# Mutating a minibinder against a pyrophosphokinase

The target is 2-amino-4-hydroxy-6-hydroxymethyldihydropteridine pyrophosphokinase from Gammaproteobacteria.

Target sequence: MTEVVIGMGSNIDPERNVRAALDRLAQRFGTLDVSPIYTCPAVGFSGADFVNLVVAFNSDEPIESVQNGLREIEAAGGRNRAARDGSRTLDLDMLLFGDAVFDNGDIRVPRADILDYAFVLRPLADMWPDARHPTDGRTYRELWHAFDRPGQPLTEISLDY

Starting binder: MKLTPEELKKKYAEIFPRAFYQLRKEAREDPDFDLEEYLEENFDDEVLIGMNYYVRNYLQESEEFLKAIKEVLKKHKKRRKKQ

In silico complex, binder last:
């Protein structure tokens, strides 16, 4: 059993698309742990604000099999490629695969996004403040307190089901 | 009024992280996506210069993205010289 952690994002009908994605993830991978949910601006794109969260589950599958499952769930959500307005129906990104350090060009864990984006790090730190990043070594609480990239506002929200 | 690099960074900083995330992901996942063409069509030079500054200083795995910005800015300089 490996603990898999993924990032999820949407700015097209996010209450519906996030719910659908969570249902598909649970059906495919079993019990999910779901972080607090955040909205962040799509300023500079004409699309709606994004919703972002982190989801975790345990799996016995190889990393490549998990990645393929995530891509299938992304596709089922009607993936919106590089639309001029920056709209995304659903993004699913593998952030962590246990403590693995792995890079085959398609899959890179730990994902750089953890350290680069508030919309990834904040929900991750909410879920596991005392867990340590596999290569950095700091806890996610420490990483969040040290986060220094300007211009990444977040607002915690609740989604209605 | 002409903005300094620091003023451009502040004005556009909220745009650049999300733009980089989305464009890098699209460039990696869609072999038909032309990053240079997208940057040229959607951002003027002022924005591209600010984006280059932010991405270079704060975001990882940025080499291909920064190269694309450099090529777009180089093309724009050549067009101005030929006119």
């Amino acid at each position: 059993m490996t603990e898999v952690v993924i990032g999820m994002g949407s700015n097209i009908d996010p209450e519906r698309n996030v719910r659908a994605a969570l249902d598909r993830l649970a059906q495919r991978f079993g019990t999910l742990d779901v972080s607090p949910i955040y909205t962040c601006p799509a300023v500079g794109f004409s699309g709606a604000d994004f919703v972002n969260l982190v989801v975790a589950f345990n799996s016995d599958e190889p990393i490549e099999s998990v990645q393929n499952g995530l891509r299938e769930i992304e596709a089922a959500g009607g993936r919106n490629r590089a639309a001029r307005d920056g709209s995304r129906t659903l993004d699913l990104d593998m952030l962590l695969f246990g403590d693995a350090v792995f890079d085959n060009g398609d899959i890179r864990v730990p994902r750089a996004d953890i350290l680069d984006y508030a919309f990834v790090l904040r929900p991750l730190a909410d879920m596991w403040p005392d867990a340590r990043h596999p290569t950095d070594g700091r806890t996610y609480r420490e990483l969040w307190h040290a986060f220094d990239r300007p211009g990444q506002p977040l607002t915690e929200i609740s989604l209605d089901y | 009024m002409k903005l300094t690099p620091e003023e451009l960074k502040k004005k556009y900083a909220e745009i650049f992280p999300r733009a980089f995330y989305q464009l890098r992901k699209e460039a990696r996942e869609d072999p038909d996506f032309d990053l240079e063409e997208y940057l040229e069509e959607n951002f003027d030079d002022e924005v591209l210069i600010g984006m280059n500054y932010y991405v270079r200083n704060y975001l990882q795995e940025s080499e291909e993205f920064l190269k694309a910005i450099k090529e777009v800015l180089k093309k724009h300089k050549k067009r101005r010289k030929k006119q």

All structures and binding changes here are a model's predictions, not measurements.

## Variant 1: F20L

Swapping in F20L is predicted to weaken binding. Either side chain in this first-helix position only grazes target Y117. The binder's neighboring Y21 loses its packing against target D91 and D93, so the cost may be indirect.

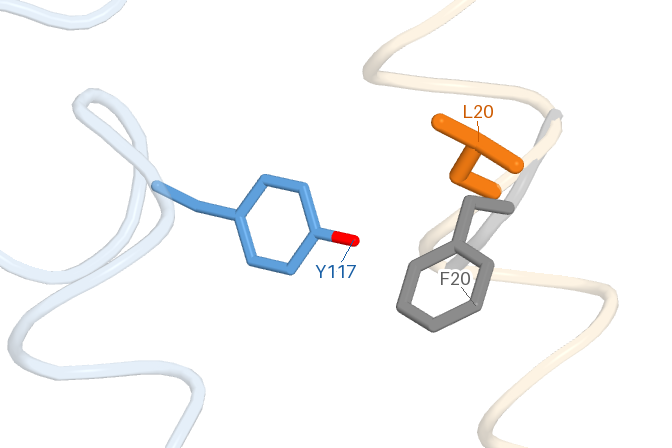
F20L beside target Y117, with the old side chain gray, the new one orange and target residues blue. Here and below, any dashes link polar atoms that lie close in one sampled model; the text counts only contacts that most of the models share.

## Variant 2: E26K

Given E26K, the model expects diminished binding. On the first helix, E26 forms a salt bridge with target R88, rests against R81 and hydrogen-bonds to the A82 backbone. Lysine gives all this up, and its positive charge probably suits this arginine-rich loop poorly.

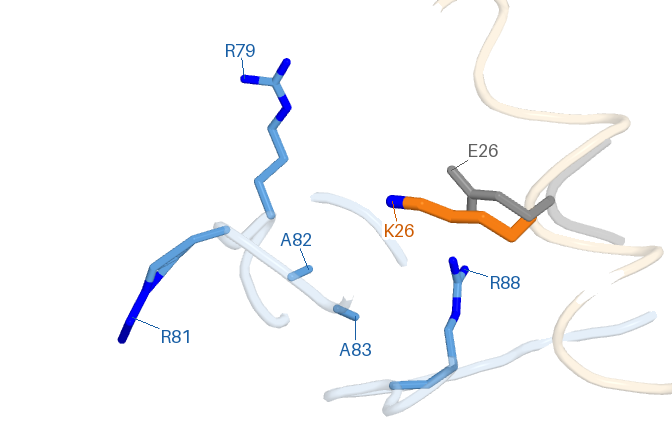
E26K with target R79, R81, A82, A83 and R88.

## Variant 3: P17K + R18H + K25R + E29S

The P17K + R18H + K25R + E29S variant should bind far less tightly than the incumbent, still the starting design. The model cannot place it reliably. These first-helix mutations disturb both packing and charge pairing, including K25's salt bridges to target E74, D91 and D93, but their effects cannot be separated.

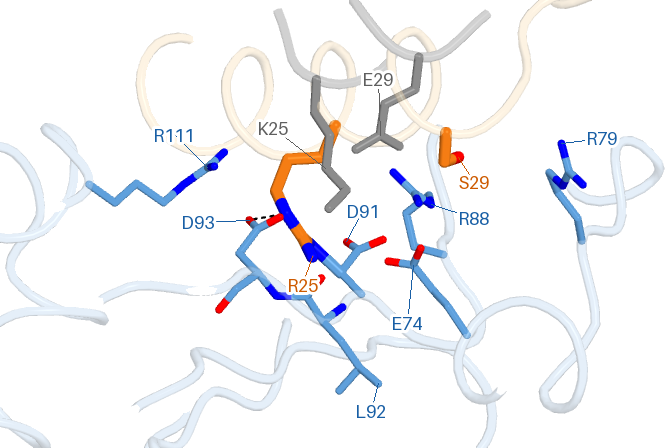
K25R and E29S near target E74, R79, D91 and D93.

## Variant 4: F20V + Y58L

Relative to the incumbent, F20V + Y58L greatly weakens the predicted association. No dependable binding geometry emerges. Y58, on the third helix, lies against target R149 and P150, and leucine may cover them poorly, though F20V could also be responsible.

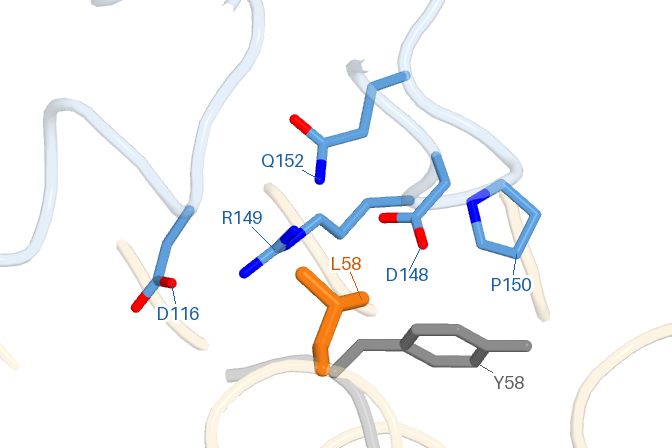
Y58L laid onto the earlier design's pose, near target R149 and P150.

## Variant 5: Q22I

If the binder takes on Q22I, its complex is expected to form more readily. This first-helix position trades a hydrogen bond to the target's G86 backbone for packing against F45 and G86, while keeping F50 and R88. A hydrophobic side chain plausibly fits better beside the phenylalanines. This variant becomes the incumbent.

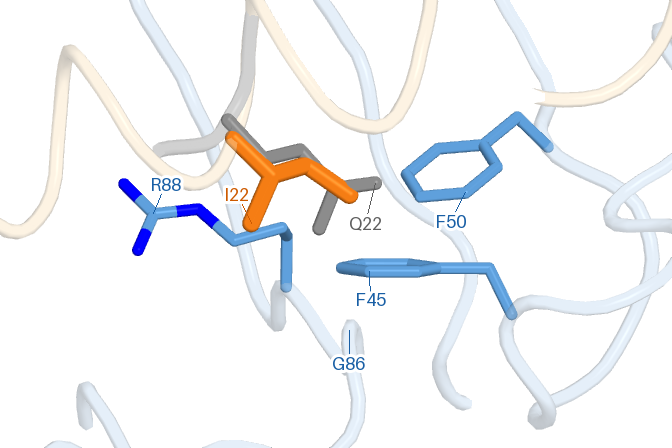
Q22I among target F45, F50, G86 and R88.

## Variant 6: Q60T

Swapping in Q60T leaves a weaker predicted binder. In the loop after the third helix, threonine preserves both backbone and side-chain hydrogen bonding to target D116 but no longer reaches A112. Binder I22 also slips off target F50. These losses may outweigh the new bonds from binder R24 to target D116 and Y117.

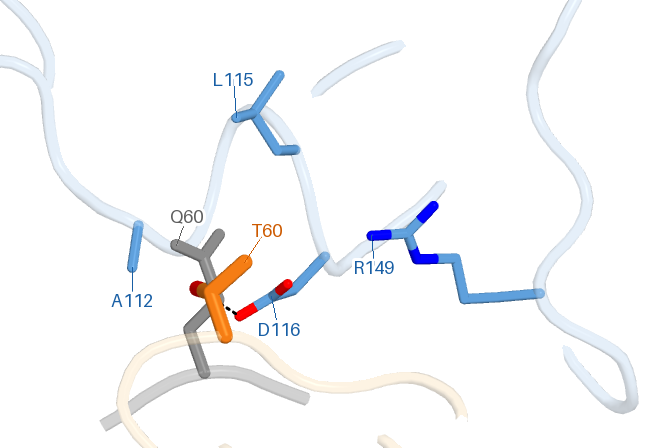
Q60T with target A112, L115 and D116.

## Variant 7: E14L + Q60T

Given E14L + Q60T, the model expects poorer binding. On the first helix, L14 keeps contact with target V43 and adds P153, while T60 again lets go of target A112. The added hydrophobic contact apparently cannot offset the threonine.

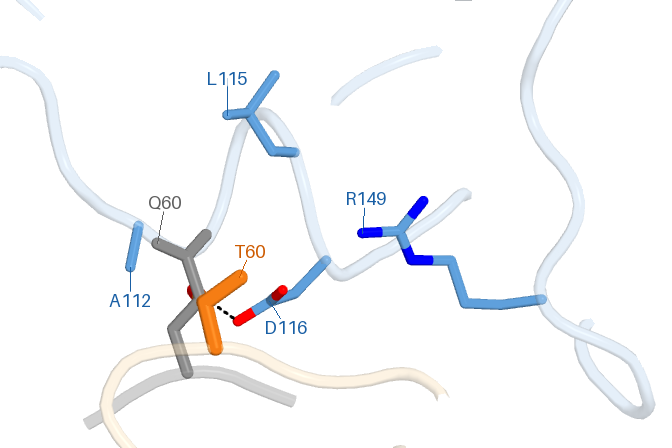
Q60T beside target A112, L115, D116 and R149.

## Variant 8: K10E + I15M + F20L + Q60T

The K10E + I15M + F20L + Q60T variant should bind more tightly than the incumbent, and all four mutations carry forward. The contacts do not explain why. Position 10 has no lasting target contact, M15 touches target V43 and G44 as isoleucine did, and L20 and T60 behave much as before. F20L and Q60T each hurt alone, so their effects may depend on context.

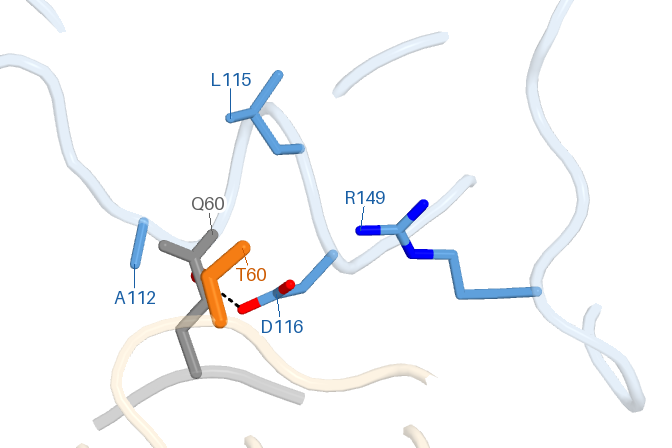
Q60T near target A112, L115 and D116.

## Variant 9: R18L

Relative to the incumbent, R18L weakens the modelled association. From the first helix, arginine packs against target F50 and F119 and hydrogen-bonds to N52. Leucine keeps F50 and picks up A42 but loses the other two. The site seems to need both length and a polar tip.

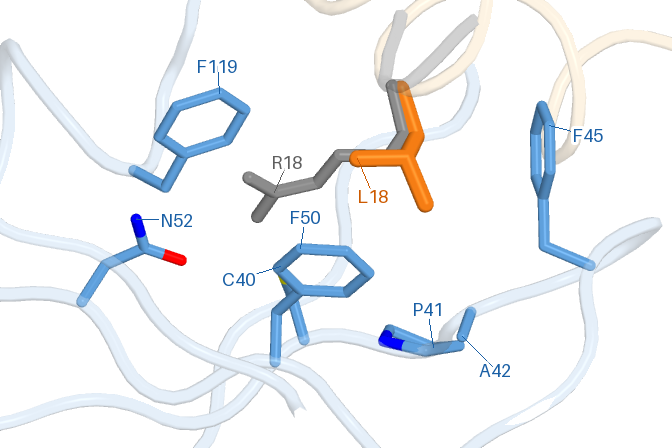
R18L with target A42, F50, N52 and F119.

## Variant 10: L20T + E26K + E41F + Y58H

With L20T + E26K + E41F + Y58H, the complex is predicted to form less readily. T20 gains a hydrogen bond to target Y117, and position 41, on the second helix, stays out of the interface. K26 turns a salt bridge with target R88 into likely repulsion, while H58 loses hold of target R149 and P150. Either change could account for the decline.

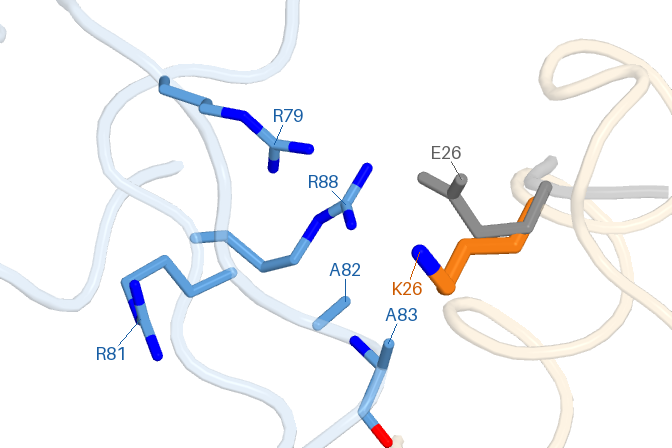
E26K near target R79, A83 and R88.

## Variant 11: P17V + E37D

Swapping in P17V + E37D is predicted to make a much weaker binder. Proline nestles against target Y117 and Q152, whereas valine merely brushes Y117. The binder shifts, and its R18 loses the hydrogen bond to target N52. Position 37, on the second helix, makes no stable target contact, so losing the compact proline ring is the likelier cause.

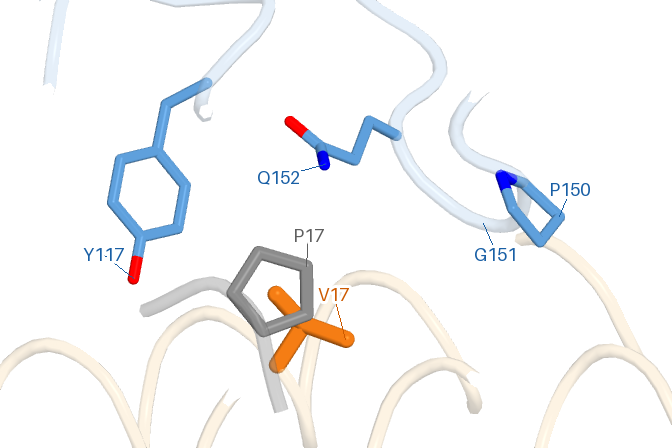
P17V with target Y117, P150, G151 and Q152.

## Variant 12: P17T + K25E + E29M + L59T

Given P17T + K25E + E29M + L59T, the model expects sharply diminished binding. It finds no convincing placement. K25E would put a negative charge among target E74, D91 and D93, a plausible problem. However, the variant also removes P17, E29's salt bridge to target R71, and L59, which lay against target D116 and Y117.

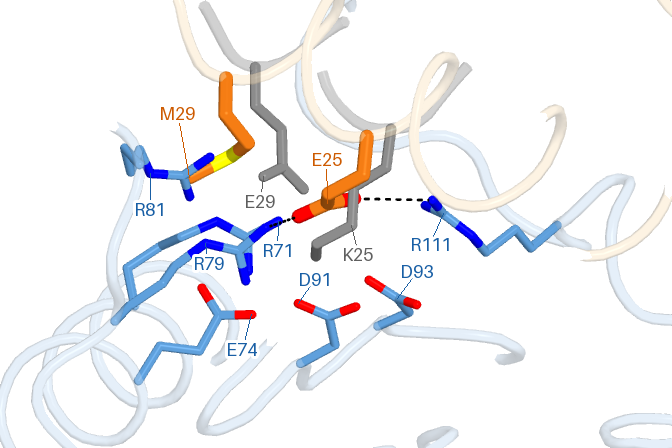
K25E and E29M near target R71, E74, D91 and D93.

## Variant 13: K9M + A19I

The K9M + A19I variant should bind more tightly than the incumbent, and replaces it. On the first helix, M9 settles against target P150, which lysine hardly reached. I19 offers target F45 a larger nonpolar surface than alanine, and binder R18 now meets that ring too. Better hydrophobic packing probably helps, though neither mutation is tested alone.

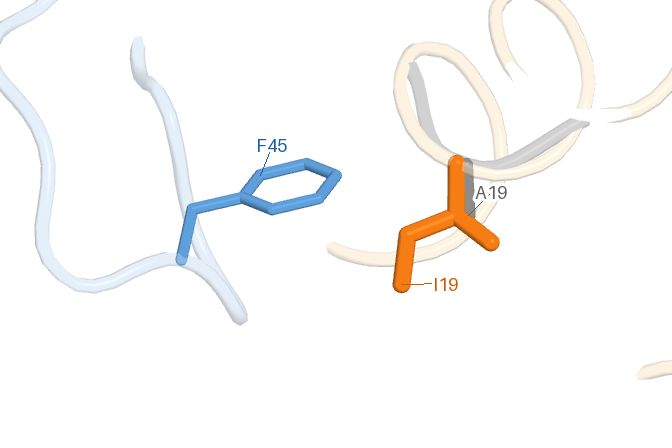
A19I against target F45.

## Variant 14: M15I

Relative to the incumbent, M15I leaves the predicted association about the same. Restoring isoleucine loosens contact with target V43, and binder E14 comes away from target V43 and P153. These contacts appear dispensable here. The incumbent stays, with M15.

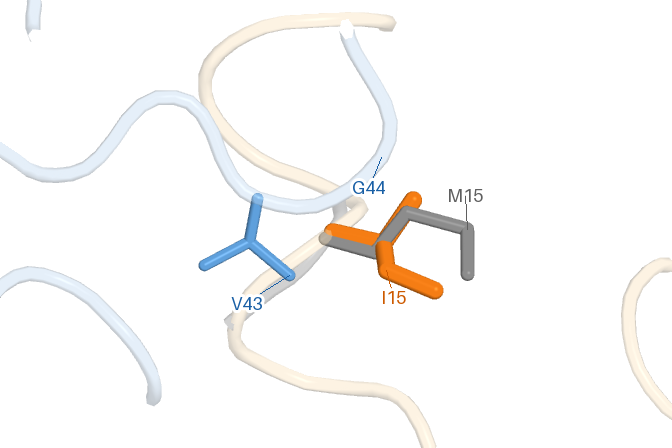
M15I beside target V43 and G44.

## Variant 15: E26K + E61Y

If the binder takes on E26K + E61Y, its complex is expected to form less readily. In the incumbent, E26 pairs with target R79, R84 and R88, and lysine forfeits those salt bridges. At loop position 61, tyrosine still packs against target R108 and A112 but cannot pair charges with R108. Both mutations remove an acid facing arginine, which likely explains the loss.

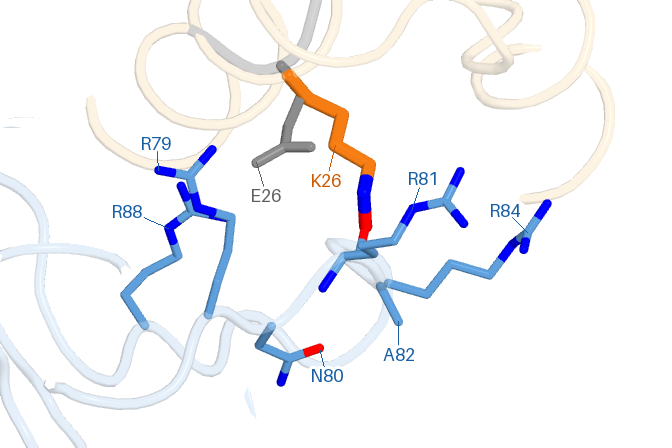
E26K with target R79, R84 and R88.

## Variant 16: R18E + E29W

Swapping in R18E + E29W should leave a far weaker binder. E18 retains target F50 and F119 and adds C40, but loses F45 and the hydrogen bond to N52. W29 packs against target R71 and R79 instead of forming a salt bridge with R79. The N52 bond also vanished with R18L, suggesting it matters, though tryptophan may share the blame.

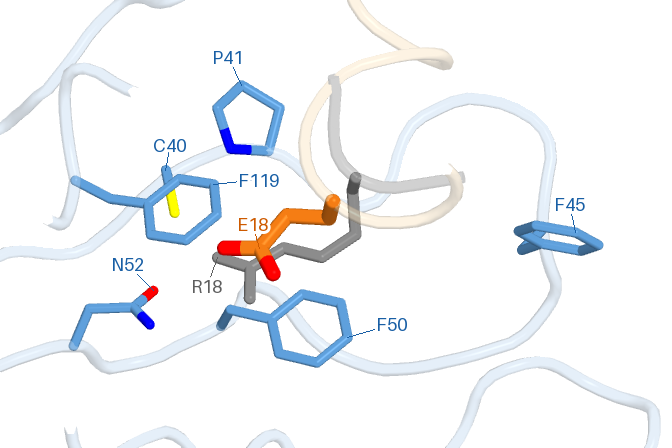
R18E among target C40, F45, F50, N52 and F119.

## Variant 17: Y21I + F33M

Given Y21I + F33M, the model expects reduced binding. On the first helix, I21 keeps target D113, Y117 and F119 but loses D91 and D93, having no hydroxyl to hydrogen-bond with D93. In the following loop, M33 gives up phenylalanine's contact with target R84. Either lost ring could matter.

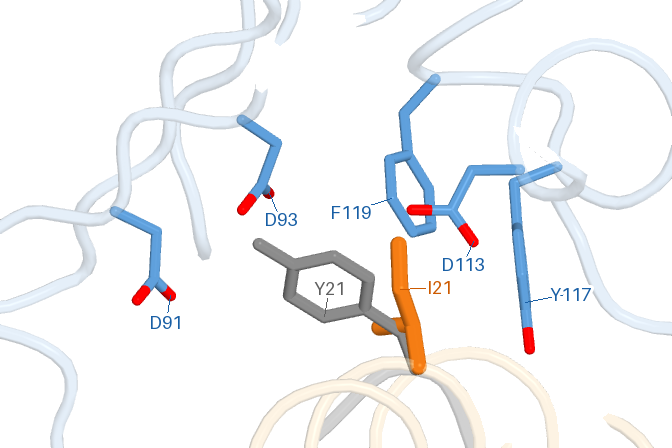
Y21I with target D91, D93, D113, Y117 and F119.

## The final design

Variant 13 is the overall best, carrying K9M + K10E + I15M + A19I + F20L + Q22I + Q60T. It has a confidently modelled interface and is predicted to bind far better than the starting design.

Final binder: MKLTPEELMEKYAEMFPRILYILRKEAREDPDFDLEEYLEENFDDEVLIGMNYYVRNYLTESEEFLKAIKEVLKKHKKRRKKQ

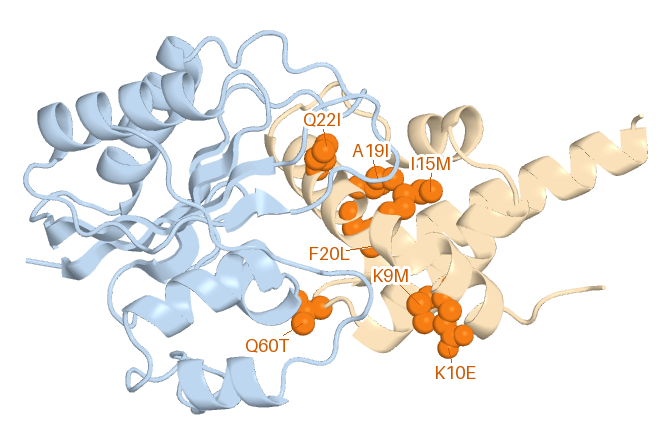
The final complex, with the target pale blue, the binder pale orange and side chains that differ from the start as orange spheres.

## What this target wants

The predictions favor an interface carried by the binder's first helix, with hydrophobic side chains at 19 and 22 against target F45 and at 9 against target P150. Of these, only I22 has support from a single mutation. Position 15 accepts methionine or isoleucine.

They also favor polar groups matched to their partners. Binder R18 reaches past aromatic rings to target N52, and E26 faces the arginine-rich loop. With evidence only from combined mutations, the model prefers P17 against target Y117, Y21 and K25 at the acidic patch around target D93, and E29 beside target R79. Beyond that helix, the same caveat applies to Y58 against target R149 and P150, and E61 beside target R108.

The changes to avoid are lysine at 26, shorter side chains at 18 and, more tentatively, replacing P17, Y21, K25 or Y58. Extra hydrophobicity appears useful against nonpolar surfaces, but not at the expense of a salt bridge or the hydrogen bonds to target N52 and D93.